User: What is the target, and where does the binder sit?

Advisor: The target is the regulatory protein RecX from Spiribacter. The site is mostly helical and rich in arginine and lysine, with some aromatic residues.

User: Here is the target: MNLPKPTPEYEEVRERCLGLLARREHSRRELLRKLKQRGFDDAEIAHQVLDDLEEQGLLSEARFVESFVRTRIESGHGPLKIRAALQERGIGSAVASQALDDDRSIWRERCRQTWYKRFGTAPEDRNEIARHTRFLASRGFESEDIRAVLQEVTKASRHD

And the starting 91-residue minibinder: MSKEMIKLKIEILEELLERVYENKSIYELIKEALKKRGLFEDASIVFDPFGIVILFDGDWINLGTDDVDDKEILAKTIKEKIEKYKEELSS

Backbone model:
């Protein structure tokens, strides 16, 4: 099959995308945004390049999502924040939900570990409970997991 | 997200945009903006391979840029985020 010879603009956009992908995985939306910020405004050329890179396996939504989720979990982020950030980067809600579909007990344990790293000592009154709750919420943990963790650490403190 | 939180995020971002070309790092600018509003003590400013995340007051701002030293890209990114929040406020 004979393909049209790429234009100079195509090659320039492709080289730029390859440079970005060499540094880390990207979503399609991220690459389009970065190209626009750098003066590459031709959407047809950009989409053609990205389609080719996907076909060649150099651009992968799956690898981006796996890398992003792993990094944010390691940084102590909860599923609500990770989901919002994936959606901002153009990842569909079904894909984001599947990527964050760890067992509830695993997300609760991650919440507990994030709590322990920041505080480590049970909240002593309503003001401290509110403060601990707000922190874990800013990390994107779900309200049910936050409540369970704080109830658990408060009970453990009283039995000691 | 409440309209009050959206307005707060816009206010913070507009201050960052006004100051982005100063001889200070984006970290220092974010820190100062949060301190001015009494939000810094329990906040976090996270730099990771996927960008800058500002965590405060039970919520967050994802800037989404990993070009932390390029003031031109920072300005464009901050402008884009302000525009997105303003659209959200209007809906």
């Amino acid at each position: 099959m004979n393909l049209p010879k790429p234009t100079p603009e195509y090659e320039e956009v492709r080289e730029r995308c390859l440079g970005l992908l060499a540094r880390r995985e990207h979503s399609r939306r991220e690459l389009l945004r970065k190209l626009k910020q750098r003066g590459f405004d031709d959407a047809e050329i950009a989409h053609q390049v990205l389609d080719d890179l996907e076909e060649q396996g150099l651009l992968s939504e799956a690898r981006f999502v796996e890398s992003f989720v792993r990094t944010r979990i390691e940084s102590g982020h909860g599923p609500l924040k990770i989901r919002a950030a994936l959606q901002e980067r153009g990842i569909g809600s079904a894909v984001a939900s599947q990527a964050l579909d760890d067992d509830r007990s695993i997300w609760r344990e991650r919440c507990r570990q994030t709590w322990y790293k920041r505080f480590g000592t049970a909240p002593e009154d309503r003001n401290e409970i509110a403060r601990h709750t707000r922190f874990l919420a800013s990390r994107g943990f779900e309200s049910e997991d936050i409540r369970a963790v704080l109830q658990e650490v408060t009970k453990a403190s009283r039995h000691d | 997200m409440s309209k009050e939180m959206i307005k707060l995020k816009i206010e913070i971002l507009e201050e960052l945009l006004e100051r982005v070309y100063e001889n200070k790092s984006i970290y220092e600018l974010i820190k100062e903006a949060l301190k001015k509003r009494g939000l810094f003590e329990d906040a976090s400013i996270v730099f990771d391979p996927f960008g800058i995340v500002i965590l405060f007051d039970g919520d967050w701002i994802n800037l989404g840029t990993d070009d932390v030293d390029d003031k031109e890209i920072l300005a464009k990114t901050i402008k884009e985020k302000i525009e997105k929040y303003k659209e959200e406020l209007s809906s």

How are the variants judged?

Advisor: Each is compared with the baseline, the best design so far. All structures and binding changes are computed, with no measurement to confirm them.

User: What does E80T do, in the binder's third helix?

Advisor: It is expected to reduce affinity. E80 only grazes target R33 and Q37, and threonine makes no steady contact, while binder D57 gains a salt bridge to target R134. These contacts don't readily explain the decline.

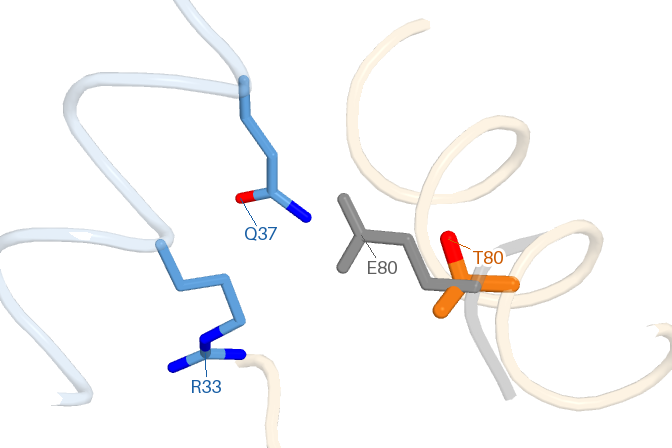
E80T near target R33 and Q37, with the old side chain gray, the new one orange and target residues blue. The close-ups each come from a single predicted structure, whose polar contacts are dashed; a bond that most other predictions lack is treated as absent in the text.

User: And G58Q, I73W and K81R together?

Advisor: Predicted binding is much weaker, with no reliable placement of the binder. Originally, loop residue G58 skims the target, helical I73 rests against target Q37, and binder K81 pairs with target E88. Tryptophan may be too bulky, but no single mutation can be blamed.

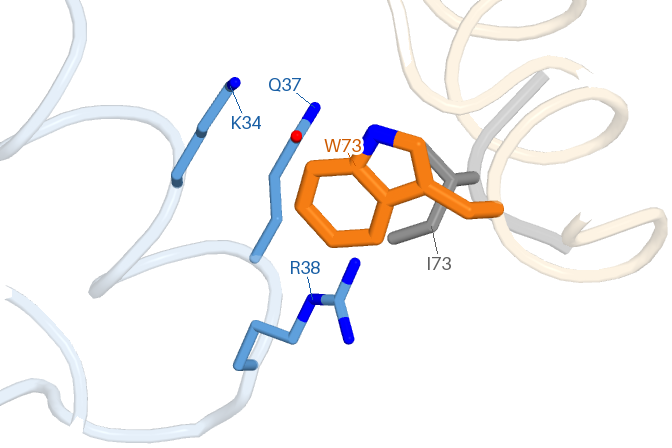
I73W with target K34, Q37 and R38.

User: What about F50R with W60S?

Advisor: This variant underperforms badly in silico, and its position is uncertain. F50, in a loop, nestles among target R24, F64, S67, F68 and T71, while W60, on the third strand, covers target L80, K81 and S138. Losing both aromatic rings probably removes much buried surface.

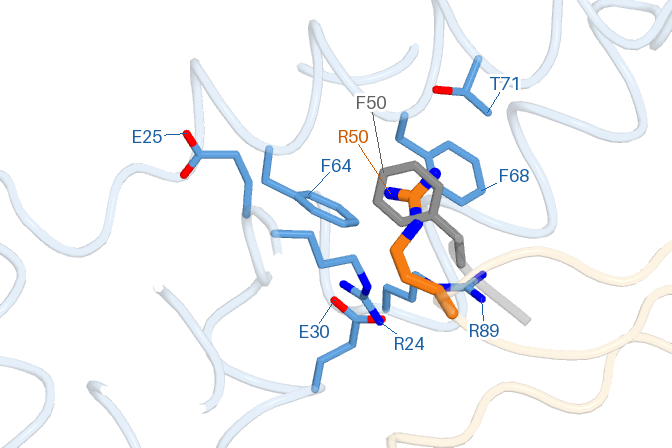
F50R laid onto the earlier design's pose, with target R24, F64, F68 and T71.

User: How do D48Y, N62D and E80M fare?

Advisor: The variant is expected to be a much weaker binder. On the first strand, Y48 trades a salt bridge with target R72 for packing and a hydrogen bond to target H77. D62 pairs with target R72 and R89 but nears the like-charged E88, and M80 touches target R33. Losing the D48 bridge may outweigh these additions.

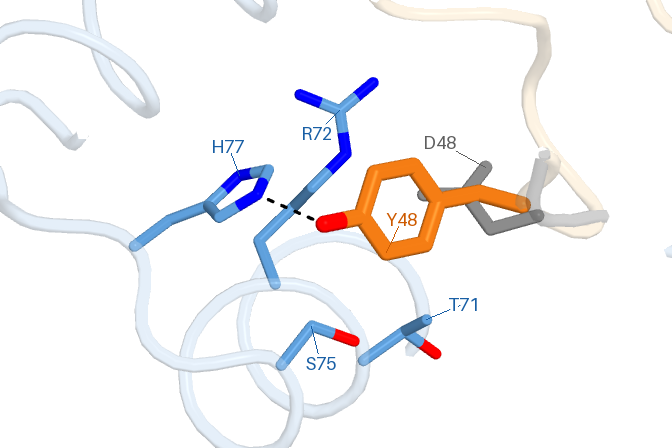
D48Y with target T71, R72, S75 and H77.

User: What happens with D42K?

Advisor: Predicted binding is weaker. The loop aspartate forms salt bridges with target R118 and R131, whereas lysine finds no lasting partner, probably because those arginines repel it.

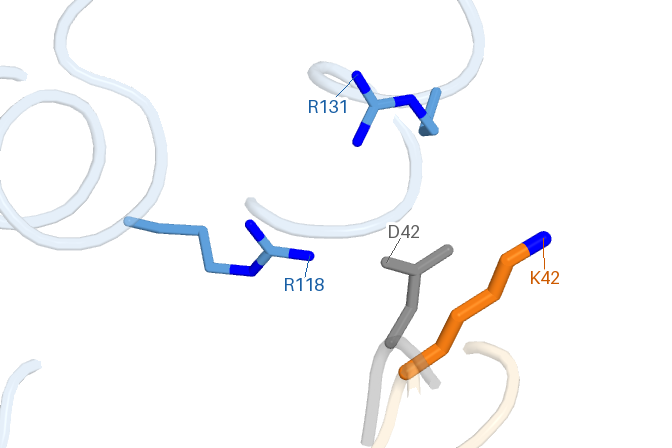
D42K with target R118 and R131.

User: And F50Y, L55F and D66E?

Advisor: They are expected to enhance affinity, and become the baseline. Y50 stays against target F64 and F68 and adds a hydrogen bond to S67, as its hydroxyl allows. F55, on the second strand, keeps leucine's contacts with target K81, S138 and R139 and also reaches H77. Loop residue E66 preserves salt bridges to target R24 and K34. Their individual shares are unknown.

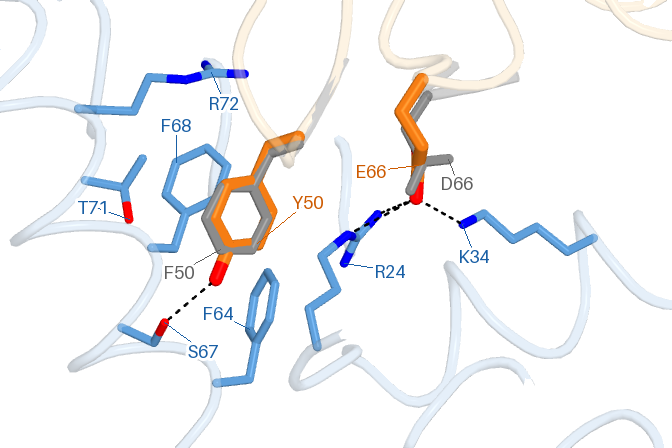
F50Y and D66E with target R24, K34, F64, S67 and F68.

User: What do D59N, E66Y and K84F do?

Advisor: Predicted affinity falls sharply. Position 59 hardly meets the target either way, but Y66 gives up the bridges to target R24 and K34, and helical F84 loses one to target E88. Neither ring finds a steady contact, so lost charge pairing is the likely cause.

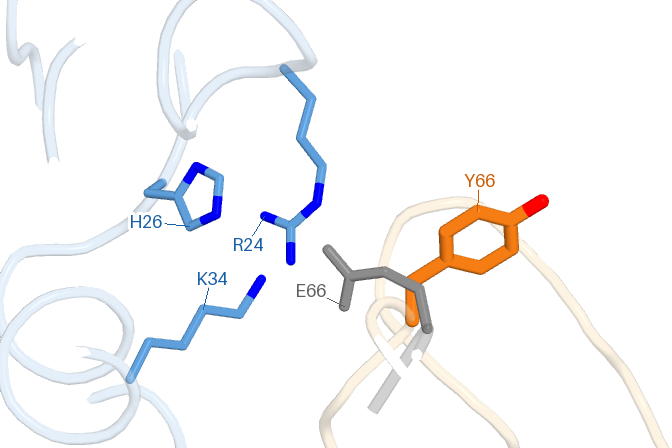
E66Y with target R24, H26 and K34.

User: How about P49W with Y50L?

Advisor: The pair is expected to reduce affinity greatly, and no dependable complex emerges. In the baseline, the backbones of P49 and Y50 hydrogen-bond to target R24 and R89, respectively. Replacing the rigid proline may reshape this loop, and leucine may fill the tyrosine's space poorly.

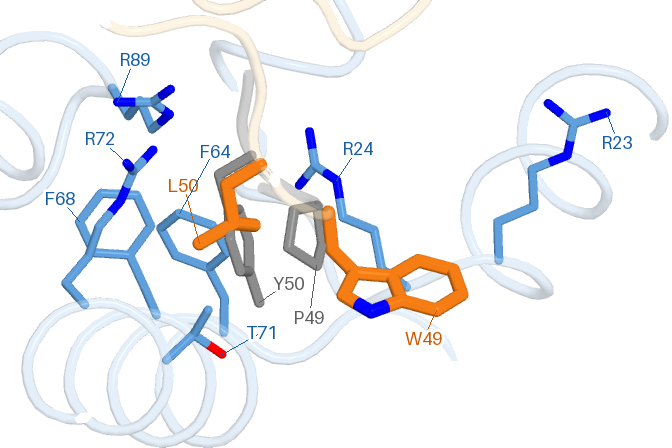
P49W and Y50L with target R24, F64, F68, T71 and R89.

User: And D48Q with F55D?

Advisor: This is expected to be a far weaker binder, with no trustworthy binding orientation. Glutamine lacks the charge that pairs D48 with target R72, and aspartate lacks the broad surface F55 lays against target H77 and K81. Either loss could be responsible.

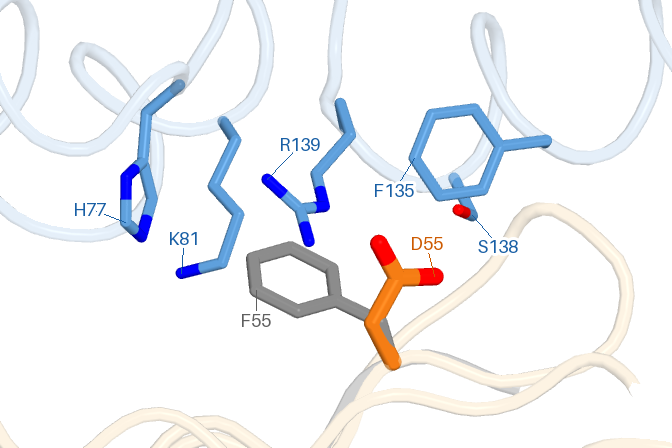
F55D laid onto the earlier design's pose, with target H77, K81, S138 and R139.

User: What does Y50E do alone?

Advisor: It underperforms heavily in silico, leaving the binder without a clear placement. Despite the nearby arginines, the patch around target F64 and F68 appears to need a ring to cover it, and burying a charge there would be costly.

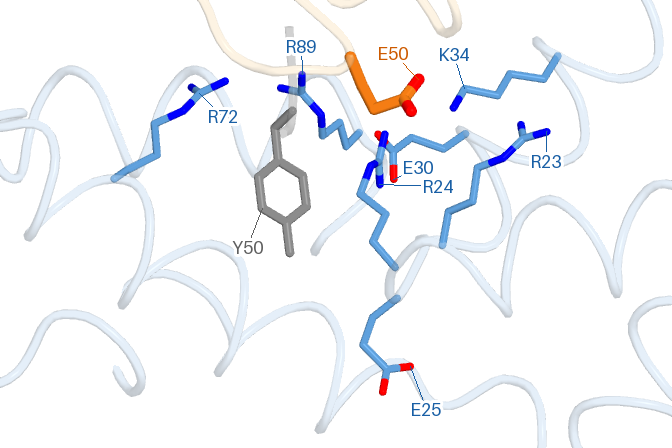
Y50E laid onto the earlier design's pose, with target R24, R72 and R89.

User: What about V53T and G64D?

Advisor: Predicted binding is stronger, and both are carried forward. T53, on the second strand, touches target K81 as valine does. Loop residue D64 retains the backbone hydrogen bond to target R33 and adds a salt bridge to R89, though it lies near target E88. The bridge may help, but neither mutation is tested alone.

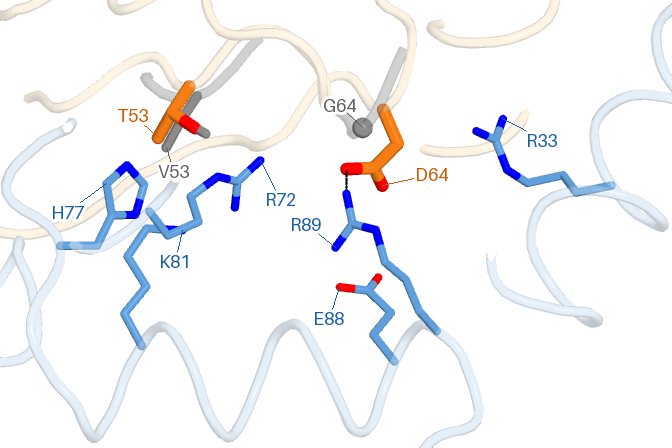
V53T and G64D with target R33, K81, E88 and R89.

User: And D48H?

Advisor: It is expected to reduce affinity substantially. The salt bridge to target R72 disappears, and histidine merely brushes R72 and S75. This single mutation suggests that the acid matters, consistent with the tyrosine and glutamine variants.

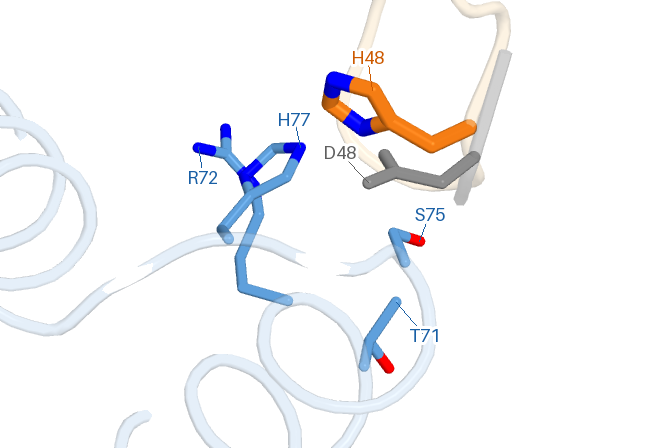
D48H with target T71, R72, S75 and H77.

User: How does N62D do by itself?

Advisor: It outperforms the baseline in silico and replaces it. On the third strand, a hydrogen bond to target K81 becomes a salt bridge, and binder S44 gains a hydrogen bond to target R139. Aspartate adds a complementary charge at nearly the same size. Its earlier poor showing may reflect the accompanying mutations or the different baseline.

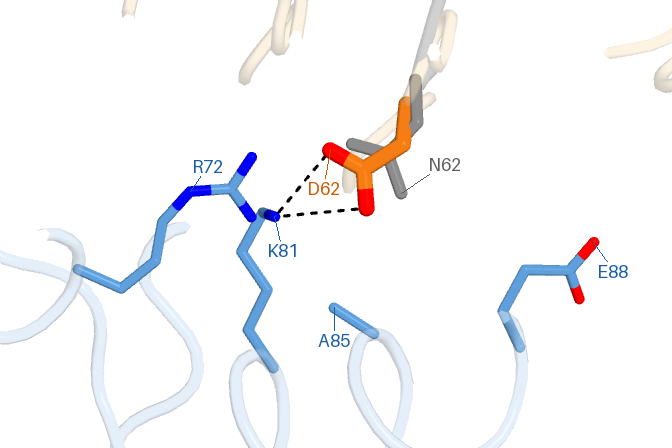
N62D with target R72, K81, A85 and E88.

User: What about Y50W with E66Y?

Advisor: Predicted binding is far weaker. W50 occupies the same patch but loses the hydrogen bond to target S67. Y66 contacts target K34 and R38 but forfeits both salt bridges, and binder D67 loses its bridge to R38. Both variants containing E66Y suffer, though neither isolates it.

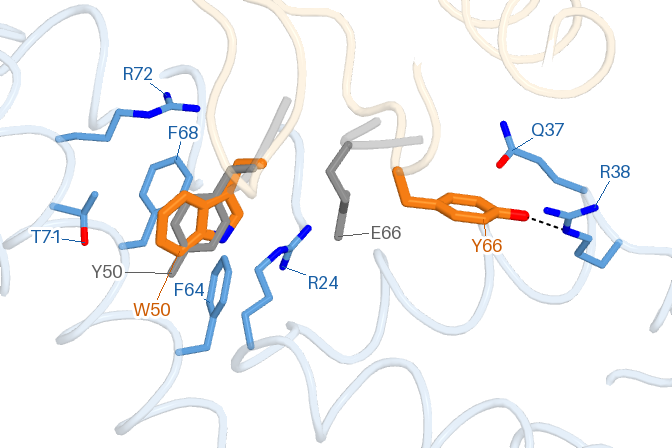
Y50W and E66Y with target R24, R38, F64, F68 and T71.

User: And F55L with D59N?

Advisor: Predicted affinity is about the same, so the baseline stays. Leucine loses target H77 but still lies against K81, S138 and R139, while position 59 remains peripheral. The binder's S44 hydrogen bond also goes. A hydrophobic side chain seems sufficient at 55, even without a ring.

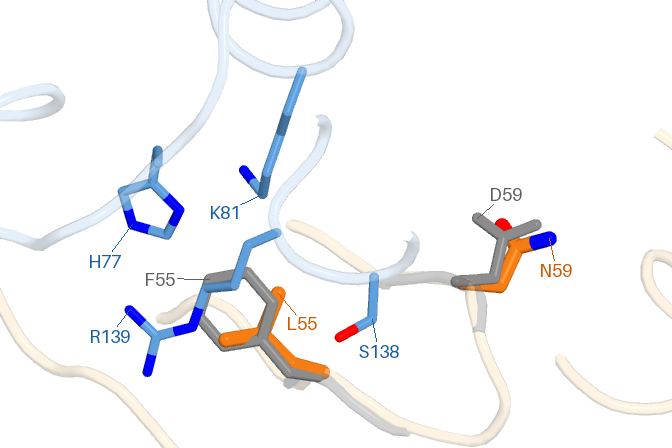
F55L and D59N with target H77, K81, S138 and R139.

User: What do D57G and D64H do?

Advisor: They perform on a par with the baseline in silico and are not kept. Loop residue D57 has little contact to lose. H64 exchanges the bridge to target R89 for packing there and hydrogen bonds to R33 and E88, while binder D62 picks up R89. These changes may compensate, so an acid at 64 seems optional.

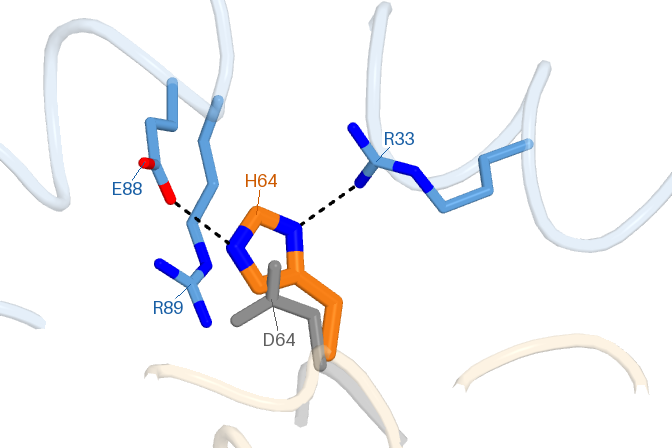
D64H with target R33, E88 and R89.

User: Which design is best overall?

Advisor: The one carrying F50Y, V53T, L55F, N62D, G64D and D66E. It is expected to be a much stronger binder than the start, and its interface is predicted with confidence.

Its sequence is: MSKEMIKLKIEILEELLERVYENKSIYELIKEALKKRGLFEDASIVFDPYGITIFFDGDWIDLDTEDVDDKEILAKTIKEKIEKYKEELSS

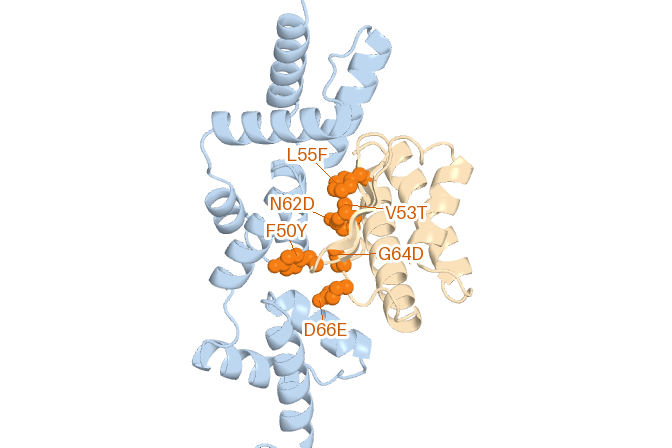
The final complex, with the target pale blue, the binder pale orange and side chains that differ from the start as orange spheres.

User: What does this target want from a binder?

Advisor: The predictions favor an aromatic anchor surrounded by well-placed acids. Tyrosine suits binder position 50, lying against target F64 and F68 and hydrogen-bonding to S67. Single mutations support aspartate at 42 for target R118 and R131, at 48 for R72, and at 62 for K81, as well as keeping glutamate at 80.

Combined mutations suggest, less firmly, an acid at 66 for target R24 and K34, phenylalanine or leucine at 55, and retaining binder P49, W60, I73 and K84. Positions 57, 59 and 64 look more tolerant.

The predictions disfavor a charge at 50, a positive residue at 42, and exchanging the salt bridges at 48 or 66 for aromatic bulk.